Target, a ribosomal protein of the L7Ae/L30e/S12e/Gadd45 family from Peptococcaceae: MLQPMYQLLGLACRAGKLVSGDLAVKDAVAGGKGKLLLIAGDCSERTSNNFKQLALKYKIPLLECSTKADLGGSIGKTPRSVAVVIGDDFAQGVLKAAENGGVSVVKL

Starting binder, a nanobody: QVQLVESGGGVVQPGRSLRLSCAASGSLSSLDIIGWYRQAPGKQRELVASIINIFDITNYADSVKGRFTISRDNSKNTMYLQMNSLKPEDTAVYYCYAKKIGDDLSYPGNQELYWGQGTQVTVSS

Computed backbone of the complex, before any changes:
Amino acid sequence: MLQPMYQLLGLACRAGKLVSGDLAVKDAVAGGKGKLLLIAGDCSERTSNNFKQLALKYKIPLLECSTKADLGGSIGKTPRSVAVVIGDDFAQGVLKAAENGGVSVVKL
Amino acid sequence: QVQLVESGGGVVQPGRSLRLSCAASGSLSSLDIIGWYRQAPGKQRELVASIINIFDITNYADSVKGRFTISRDNSKNTMYLQMNSLKPEDTAVYYCYAKKIGDDLSYPGNQELYWGQGTQVTVSS
């Protein structure tokens, strides 16, 4: 049951509180804005490892989503390997929805 | 098209409680985010509490967490802020607000904001 999580990601995107794509996500995290990282479960091992290390370095919680198509579709874009939520309220909401849906949160 | 009217402010002693109400002229459930801001003299307006309506997700400023509770009653088109254990630092004009976020994912950040006129809360001996 990932529908509420993906609906909240869409809302965060509409509010201007989500960025996607490798460079934009790295820039937002390095700028201290990243509150929750998302990676697609079907992204390459290199991409997955790179962003898990980024999450560890900046102590940001990380969720593994189902697919690039699902992550991209939730925000009205083509498939996306990675996204970051910027707002604390949206990040808390997405985490709560993910836990209710049985998605594992990587705590750092 | 939504009008918001606050009530329930006043002067109270430290440690006491107040409950603020915000009556809406339109449906609160049709909005995306509702909540309360406050502004103390000489300071910027700050978020106190909010609800993301679709999943009833609440958020609170650290300074009020554990003391304040936001809620809503959709049948009365009214939201509330229960303020317990009030401190002089809570003295401010409190504004209810509401936000409707645009539906177009291609144009993020498009939104409509609605503000009440404010109600004064003063906490002093």

The site on the target is mostly helical. One stretch presents Pro4, Gln7, Leu8, Leu11, Arg14 and Ala15, followed by Lys17 in a loop, and another runs from Asp88 to Asn100. The starting binder meets it with all three complementarity-determining regions (CDRs). In CDR1, Asp32 and Ile33 touch target Leu11 and Phe90. In CDR2, Ile52, Phe55 and Ile57 gather around target Leu8, while CDR3 lies against target Arg14.

Residues are numbered sequentially along each chain, not by an antibody scheme. All structures and changes in binding described here are computed predictions, not measurements.

## Trial 1: position 50

Changing binder serine 50 to isoleucine makes predicted binding much stronger. Serine has no stable partner, whereas isoleucine rests against target Asp89. Binder Leu47, Ile52 and Ile57 also gain contacts with target Asp88, Gly93 and Ala97, respectively. The larger side chain probably fills a gap and settles CDR2 against this helix. This variant becomes the incumbent, the best design so far and the base for further edits.

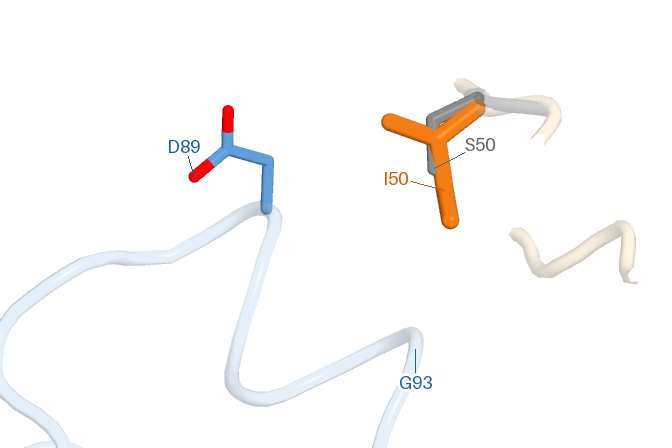
Serine 50 (gray) to isoleucine (orange), with target Asp89 and Gly93 (blue) and the old binder laid onto the new pose. The close-ups each come from a single predicted structure, whose polar contacts are dashed; the description keeps to bonds found in a majority of the models.

## Trial 2: position 55

Binder phenylalanine 55 to tryptophan leaves the modelled interaction about the same. Either ring lies against target Pro4, Gln7 and Leu8, suggesting that this patch accepts a larger aromatic without rewarding it. Elsewhere, binder Tyr97 gains packing against target Asp89, and binder Gly102 loses its backbone hydrogen bond to target Arg14. The incumbent keeps phenylalanine.

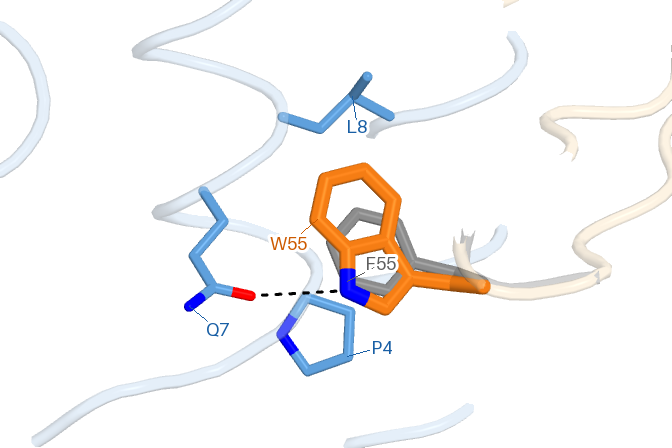
Phenylalanine 55 to tryptophan, beside target Pro4, Gln7 and Leu8.

## Trial 3: positions 52 and 99

With isoleucine 52 to phenylalanine and lysine 99 to proline, the nanobody is far less likely to bind, by the model. In the incumbent, Ile52 touches target Leu8 and Gly93, while Lys99 forms a salt bridge with target Asp89 and leans on target Phe90. The variant cannot be placed reliably. A ring may crowd the helices, and proline removes a charge and constrains CDR3, so either edit could be responsible. Neither is kept.

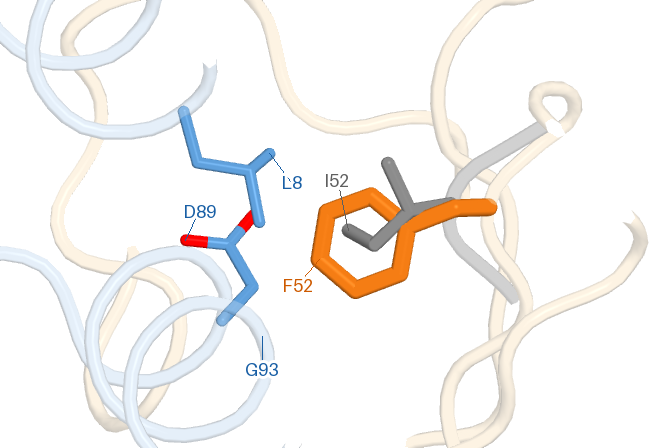
Isoleucine 52 to phenylalanine, laid onto the incumbent's pose near target Leu8, Asp89 and Gly93.

## Trial 4: positions 59 and 109

Predicted binding is weaker after changing binder asparagine 59 to glycine and glycine 109 to lysine. Asn59 hydrogen-bonds to target Gln92, including its backbone, and packs against it and target Lys96; glycine retains none of this. At binder position 109, a backbone hydrogen bond shifts from target Ala15 to Arg14, and lysine touches target Gly16. The lost asparagine contacts are a plausible cause, though the edits are not separated. Both are dropped.

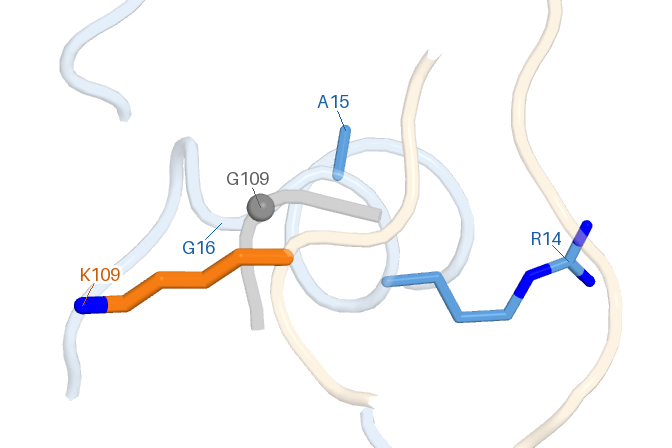
Glycine 109 to lysine, with target Arg14, Ala15 and Gly16.

## Trial 5: positions 50 and 111

Binder isoleucine 50 to serine, together with glutamine 111 to tyrosine, makes the modelled interaction much weaker. Position 50 loses target Asp89, and binder Asn59 loses its hydrogen bonds to target Gln92 and its contact with Lys96. Tyrosine packs against target Ala15 and Lys17, which glutamine only grazes. Undoing the first trial probably explains the loss, and tyrosine does not make up for it. The incumbent stands.

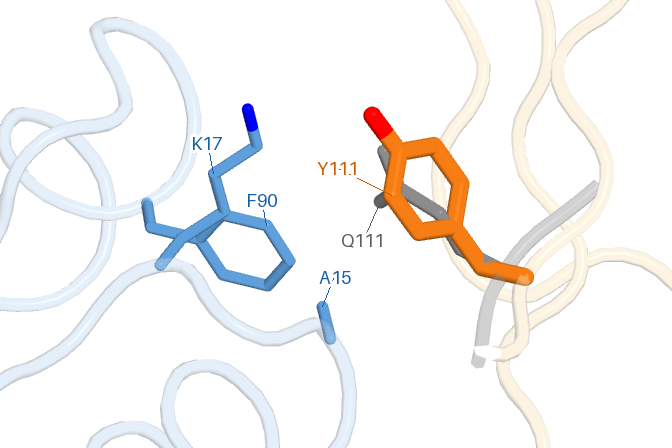
Glutamine 111 to tyrosine, with target Ala15, Lys17 and Phe90.

## Trial 6: positions 101 and 105

Two binder edits in CDR3, isoleucine 101 to tyrosine and leucine 105 to glutamine, leave predicted binding far weaker. Ile101 sits among target Leu11, Arg14, Ala15 and Phe90, and Leu105 lies along target Arg14. No dependable pose emerges for the variant. Tyrosine may be too bulky, or glutamine too polar to replace leucine's packing. Both edits are discarded.

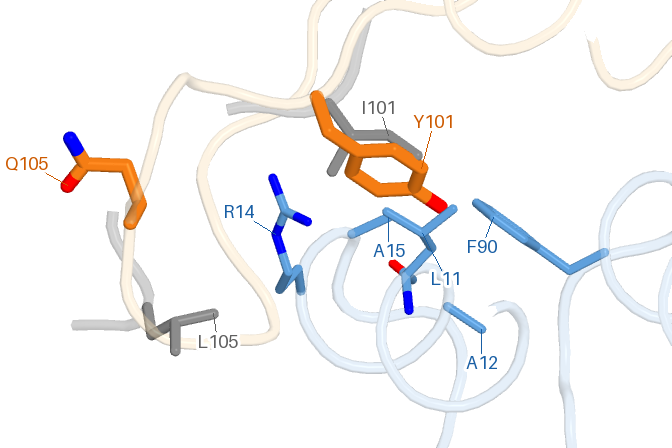
Isoleucine 101 to tyrosine and leucine 105 to glutamine, laid onto the incumbent's pose by target Leu11, Ala12, Arg14, Ala15 and Phe90.

## Trial 7: position 97

The modelled interaction gets weaker with binder tyrosine 97 to phenylalanine. Removing the hydroxyl removes a hydrogen bond to target Asp89, which the remaining ring hardly reaches. Binder Lys99 also loses target Phe90, although binder Ile50 gains target Gln92. The target's carboxylate appears to favor a hydrogen-bond donor here, and tyrosine stays.

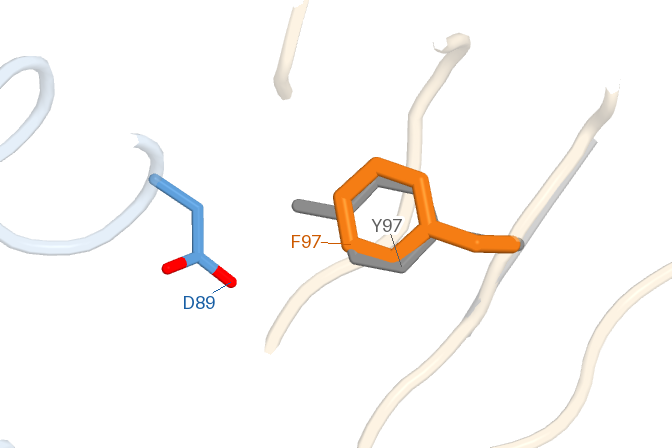
Tyrosine 97 to phenylalanine, beside target Asp89.

## Trial 8: position 101

Changing isoleucine 101 to glutamate makes the nanobody much less likely to bind, by the model, and leaves its placement uncertain. Target Arg14 might seem a good partner for an acid, but isoleucine also touches the nonpolar Leu11, Ala15 and Phe90 of the target. Burying a charge among them probably costs more than a salt bridge could repay. The edit is dropped.

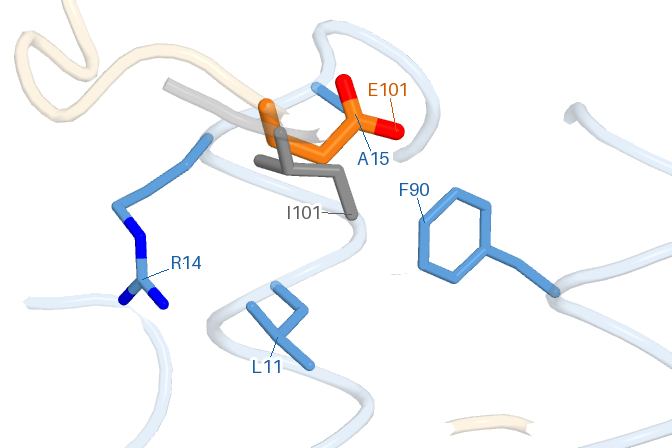
Isoleucine 101 to glutamate, among target Leu11, Arg14, Ala15 and Phe90.

## Trial 9: position 59

Binder asparagine 59 to aspartate gives far weaker predicted binding, with no trustworthy pose. The two side chains have similar shapes, but aspartate lacks the amide that can donate hydrogen bonds to target Gln92. That loss, or the added charge, may explain the result, despite the nearby positive Lys96 of the target. Asparagine is retained.

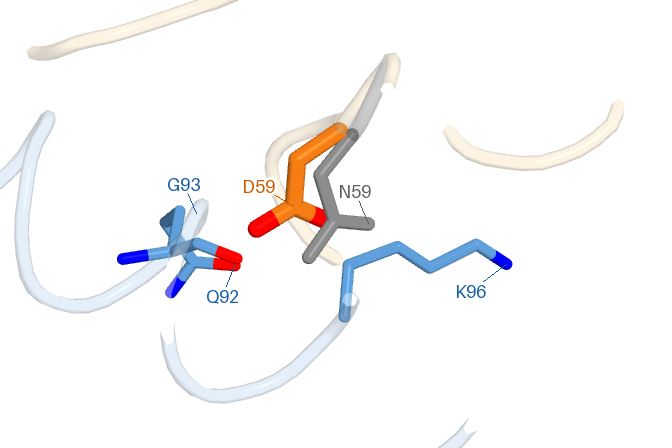
Asparagine 59 to aspartate, laid onto the incumbent's pose by target Gln92, Gly93 and Lys96.

## Trial 10: positions 57 and 97

Pairing binder isoleucine 57 to methionine with tyrosine 97 to isoleucine greatly weakens the modelled interaction. The incumbent's Ile57 rests on target Lys96 and Ala97, and its Tyr97 hydrogen-bonds to target Asp89. The variant's contacts cannot be read with confidence. Losing the hydroxyl fits trial 7, but losing the ring or adding a flexible methionine may also matter. Neither edit is carried forward.

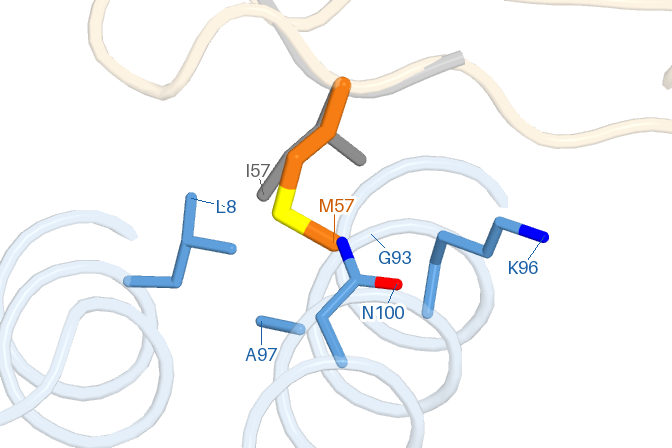
Isoleucine 57 to methionine, laid onto the incumbent's pose near target Leu8, Gly93, Lys96, Ala97 and Asn100.

## Trial 11: position 52

Predicted binding is much weaker with binder isoleucine 52 to serine. Isoleucine spans target Leu8 and Gly93, linking the two helical stretches. The variant has no reliable pose, but a short polar side chain would probably leave this nonpolar surface poorly covered. The incumbent keeps isoleucine.

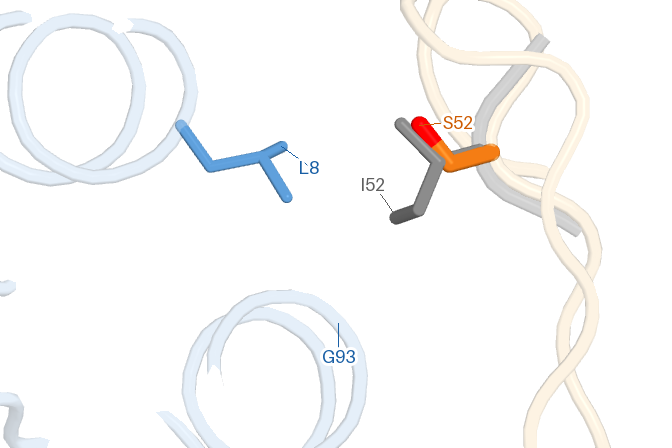
Isoleucine 52 to serine, laid onto the incumbent's pose beside target Leu8 and Gly93.

## Trial 12: position 107

After binder tyrosine 107 to glutamate, predicted binding is essentially unchanged. Tyrosine only brushes target Arg14, and glutamate finds no lasting partner, although binder Ile50 picks up target Gln92. This CDR3 position seems peripheral, and an opposite charge in the neighborhood does not guarantee a salt bridge. The incumbent remains.

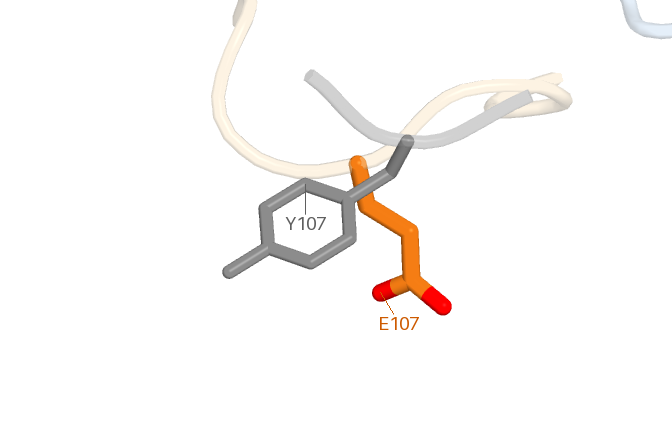
Tyrosine 107 to glutamate, with no target residue close enough to draw.

## Trial 13: position 101

The modelled interaction gets stronger with binder isoleucine 101 to valine. One carbon smaller, valine keeps target Leu11, Arg14 and Ala15 but gives up Phe90. Binder Tyr37 and Ile50 gain packing against target Asp88 and Gln92, respectively. A compact nonpolar residue may let the binder seat better, which also fits the results for the variants with tyrosine or glutamate here. This design becomes the incumbent.

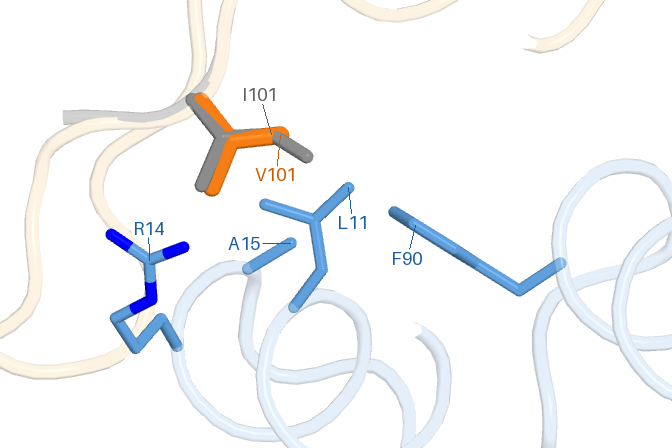
Isoleucine 101 to valine, among target Leu11, Arg14, Ala15 and Phe90.

## Trial 14: positions 103 and 104

With aspartate 103 to proline and aspartate 104 to glycine, the nanobody is far less likely to bind, by the model. Binder Asp103 scarcely meets target Arg14, Asp104 has no consistent contact, and the variant cannot be positioned with confidence. Contacts therefore do not explain the loss, though proline and glycine could reshape CDR3. Both aspartates stay.

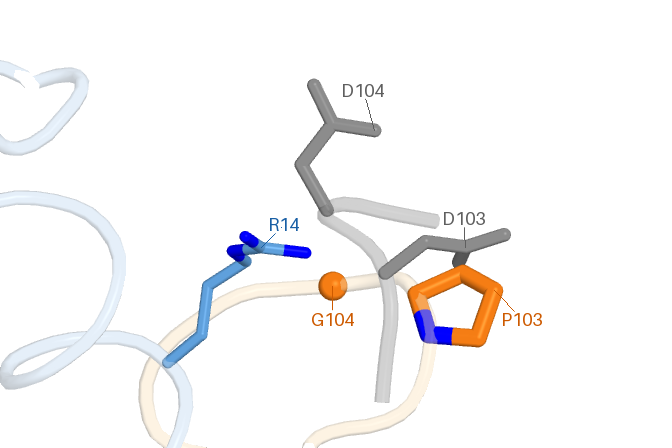
Aspartate 103 to proline and aspartate 104 to glycine, laid onto the incumbent's pose near target Arg14.

## Trial 15: positions 55 and 58

Binder phenylalanine 55 to aspartate and threonine 58 to glycine together make predicted binding much weaker. Phe55 covers target Pro4, Gln7 and Leu8, whereas Thr58 only skims target Lys96. The new pose is uncertain. Putting a charge on a largely nonpolar patch is a likely cost, but glycine may also loosen CDR2. The incumbent is unchanged.

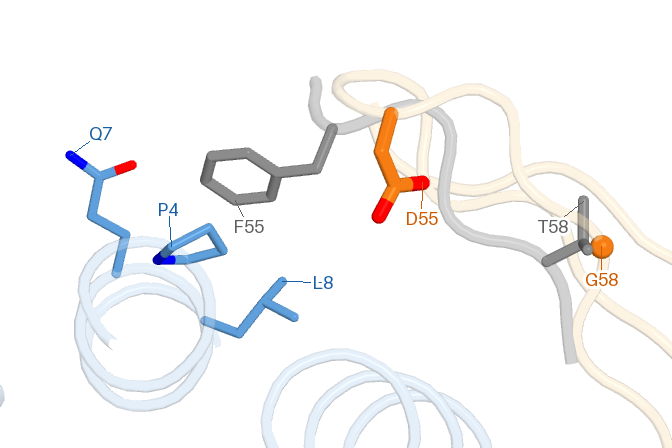
Phenylalanine 55 to aspartate and threonine 58 to glycine, laid onto the incumbent's pose by target Pro4, Gln7 and Leu8.

## Trial 16: positions 99 and 103

Changing binder lysine 99 to isoleucine and aspartate 103 to tryptophan leaves the modelled interaction far weaker, without a credible pose. Isoleucine cannot replace lysine's salt bridge to target Asp89, and tryptophan adds bulk near target Arg14. Both variants lacking Lys99 fare badly, but each carries a second edit, so its importance remains an inference. Neither edit is kept.

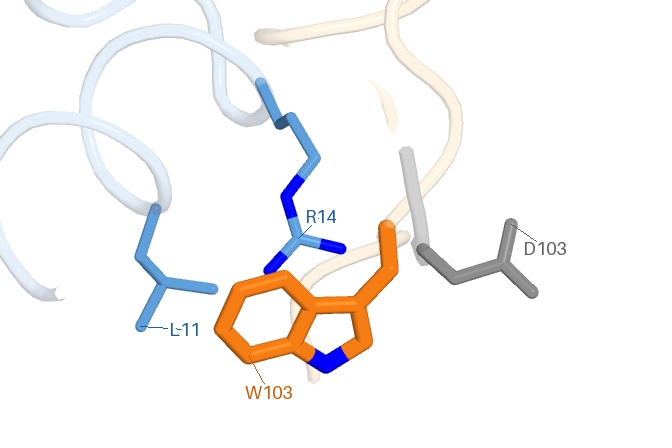
Aspartate 103 to tryptophan, laid onto the incumbent's pose near target Leu11 and Arg14.

## Trial 17: positions 50 and 108

Predicted binding is far weaker with binder isoleucine 50 to threonine and proline 108 to valine. Isoleucine's packing against target Gln92 gives way to a glancing contact with target Asp89. Valine, like proline, makes only faint contact around target Arg14. Binder Ile52 gains target Leu8, but binder Ile33 loses target Asp89, and binder Tyr37 loses its hydrogen bond and packing with target Asp88. Threonine may share serine's shortcomings, although it is not tested alone. The incumbent holds.

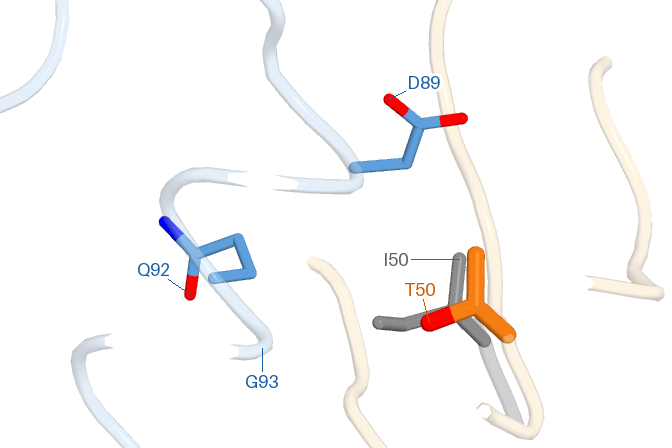
Isoleucine 50 to threonine, with target Asp89, Gln92 and Gly93.

## Trial 18: positions 54 and 111

Binder isoleucine 54 to glutamate, together with glutamine 111 to glutamate, makes predicted binding stronger. Position 54 has no settled contact before or after. At 111, glutamine's light touch on target Ala15, Lys17 and Phe90 becomes packing against Ala15 and a salt bridge with Lys17. Binder Leu47 loses a contact with target Asp89. The new charge pair is a plausible explanation, but neither edit is isolated. Both are carried forward.

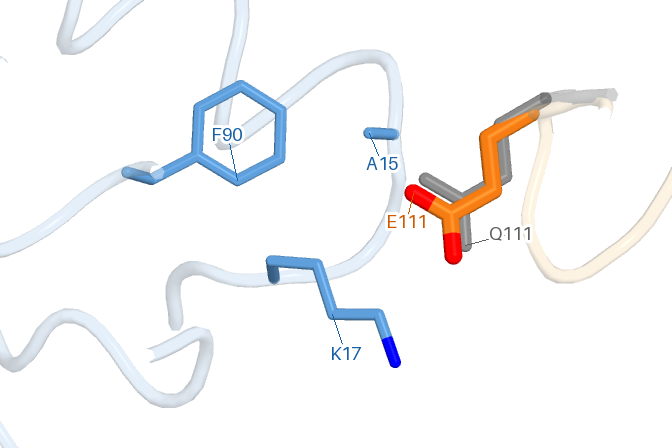
Glutamine 111 to glutamate, with target Ala15, Lys17 and Phe90.

## The final design and what the target favors

The best design overall: QVQLVESGGGVVQPGRSLRLSCAASGSLSSLDIIGWYRQAPGKQRELVAIIINEFDITNYADSVKGRFTISRDNSKNTMYLQMNSLKPEDTAVYYCYAKKVGDDLSYPGNEELYWGQGTQVTVSS

It carries serine 50 to isoleucine, isoleucine 54 to glutamate, isoleucine 101 to valine and glutamine 111 to glutamate. Its interface is modelled with confidence, and predicted binding is much stronger than at the start.

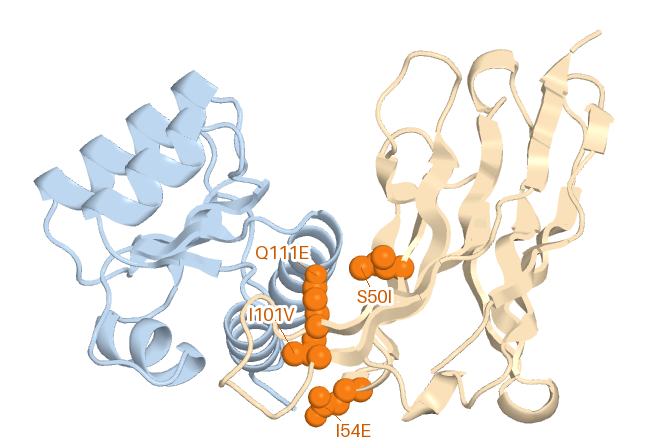
The whole final complex, with the target pale blue, the binder pale orange and the side chains that differ from the start as orange spheres.

The predictions favor nonpolar binder side chains of suitable size against the helices: isoleucine at 50 beside target Asp89 and Gln92, isoleucine at 52 over target Gly93, and valine at 101 among target Leu11, Arg14 and Ala15. At 55, either phenylalanine or tryptophan covers target Pro4, Gln7 and Leu8.

They also favor matched polar partners. Single edits support binder Asn59 for target Gln92 and binder Tyr97 for target Asp89. The salt bridges from binder Lys99 to target Asp89 and from binder Glu111 to target Lys17 look useful too, though that evidence comes from paired edits.

By the model, the binder should avoid serine at 50 or 52, an acid at 59 or 101, and loss of the hydroxyl at 97. Less certainly, it should avoid large rings at 52 or 101 and new prolines or glycines in CDR3, even where the residues replaced hardly meet the target.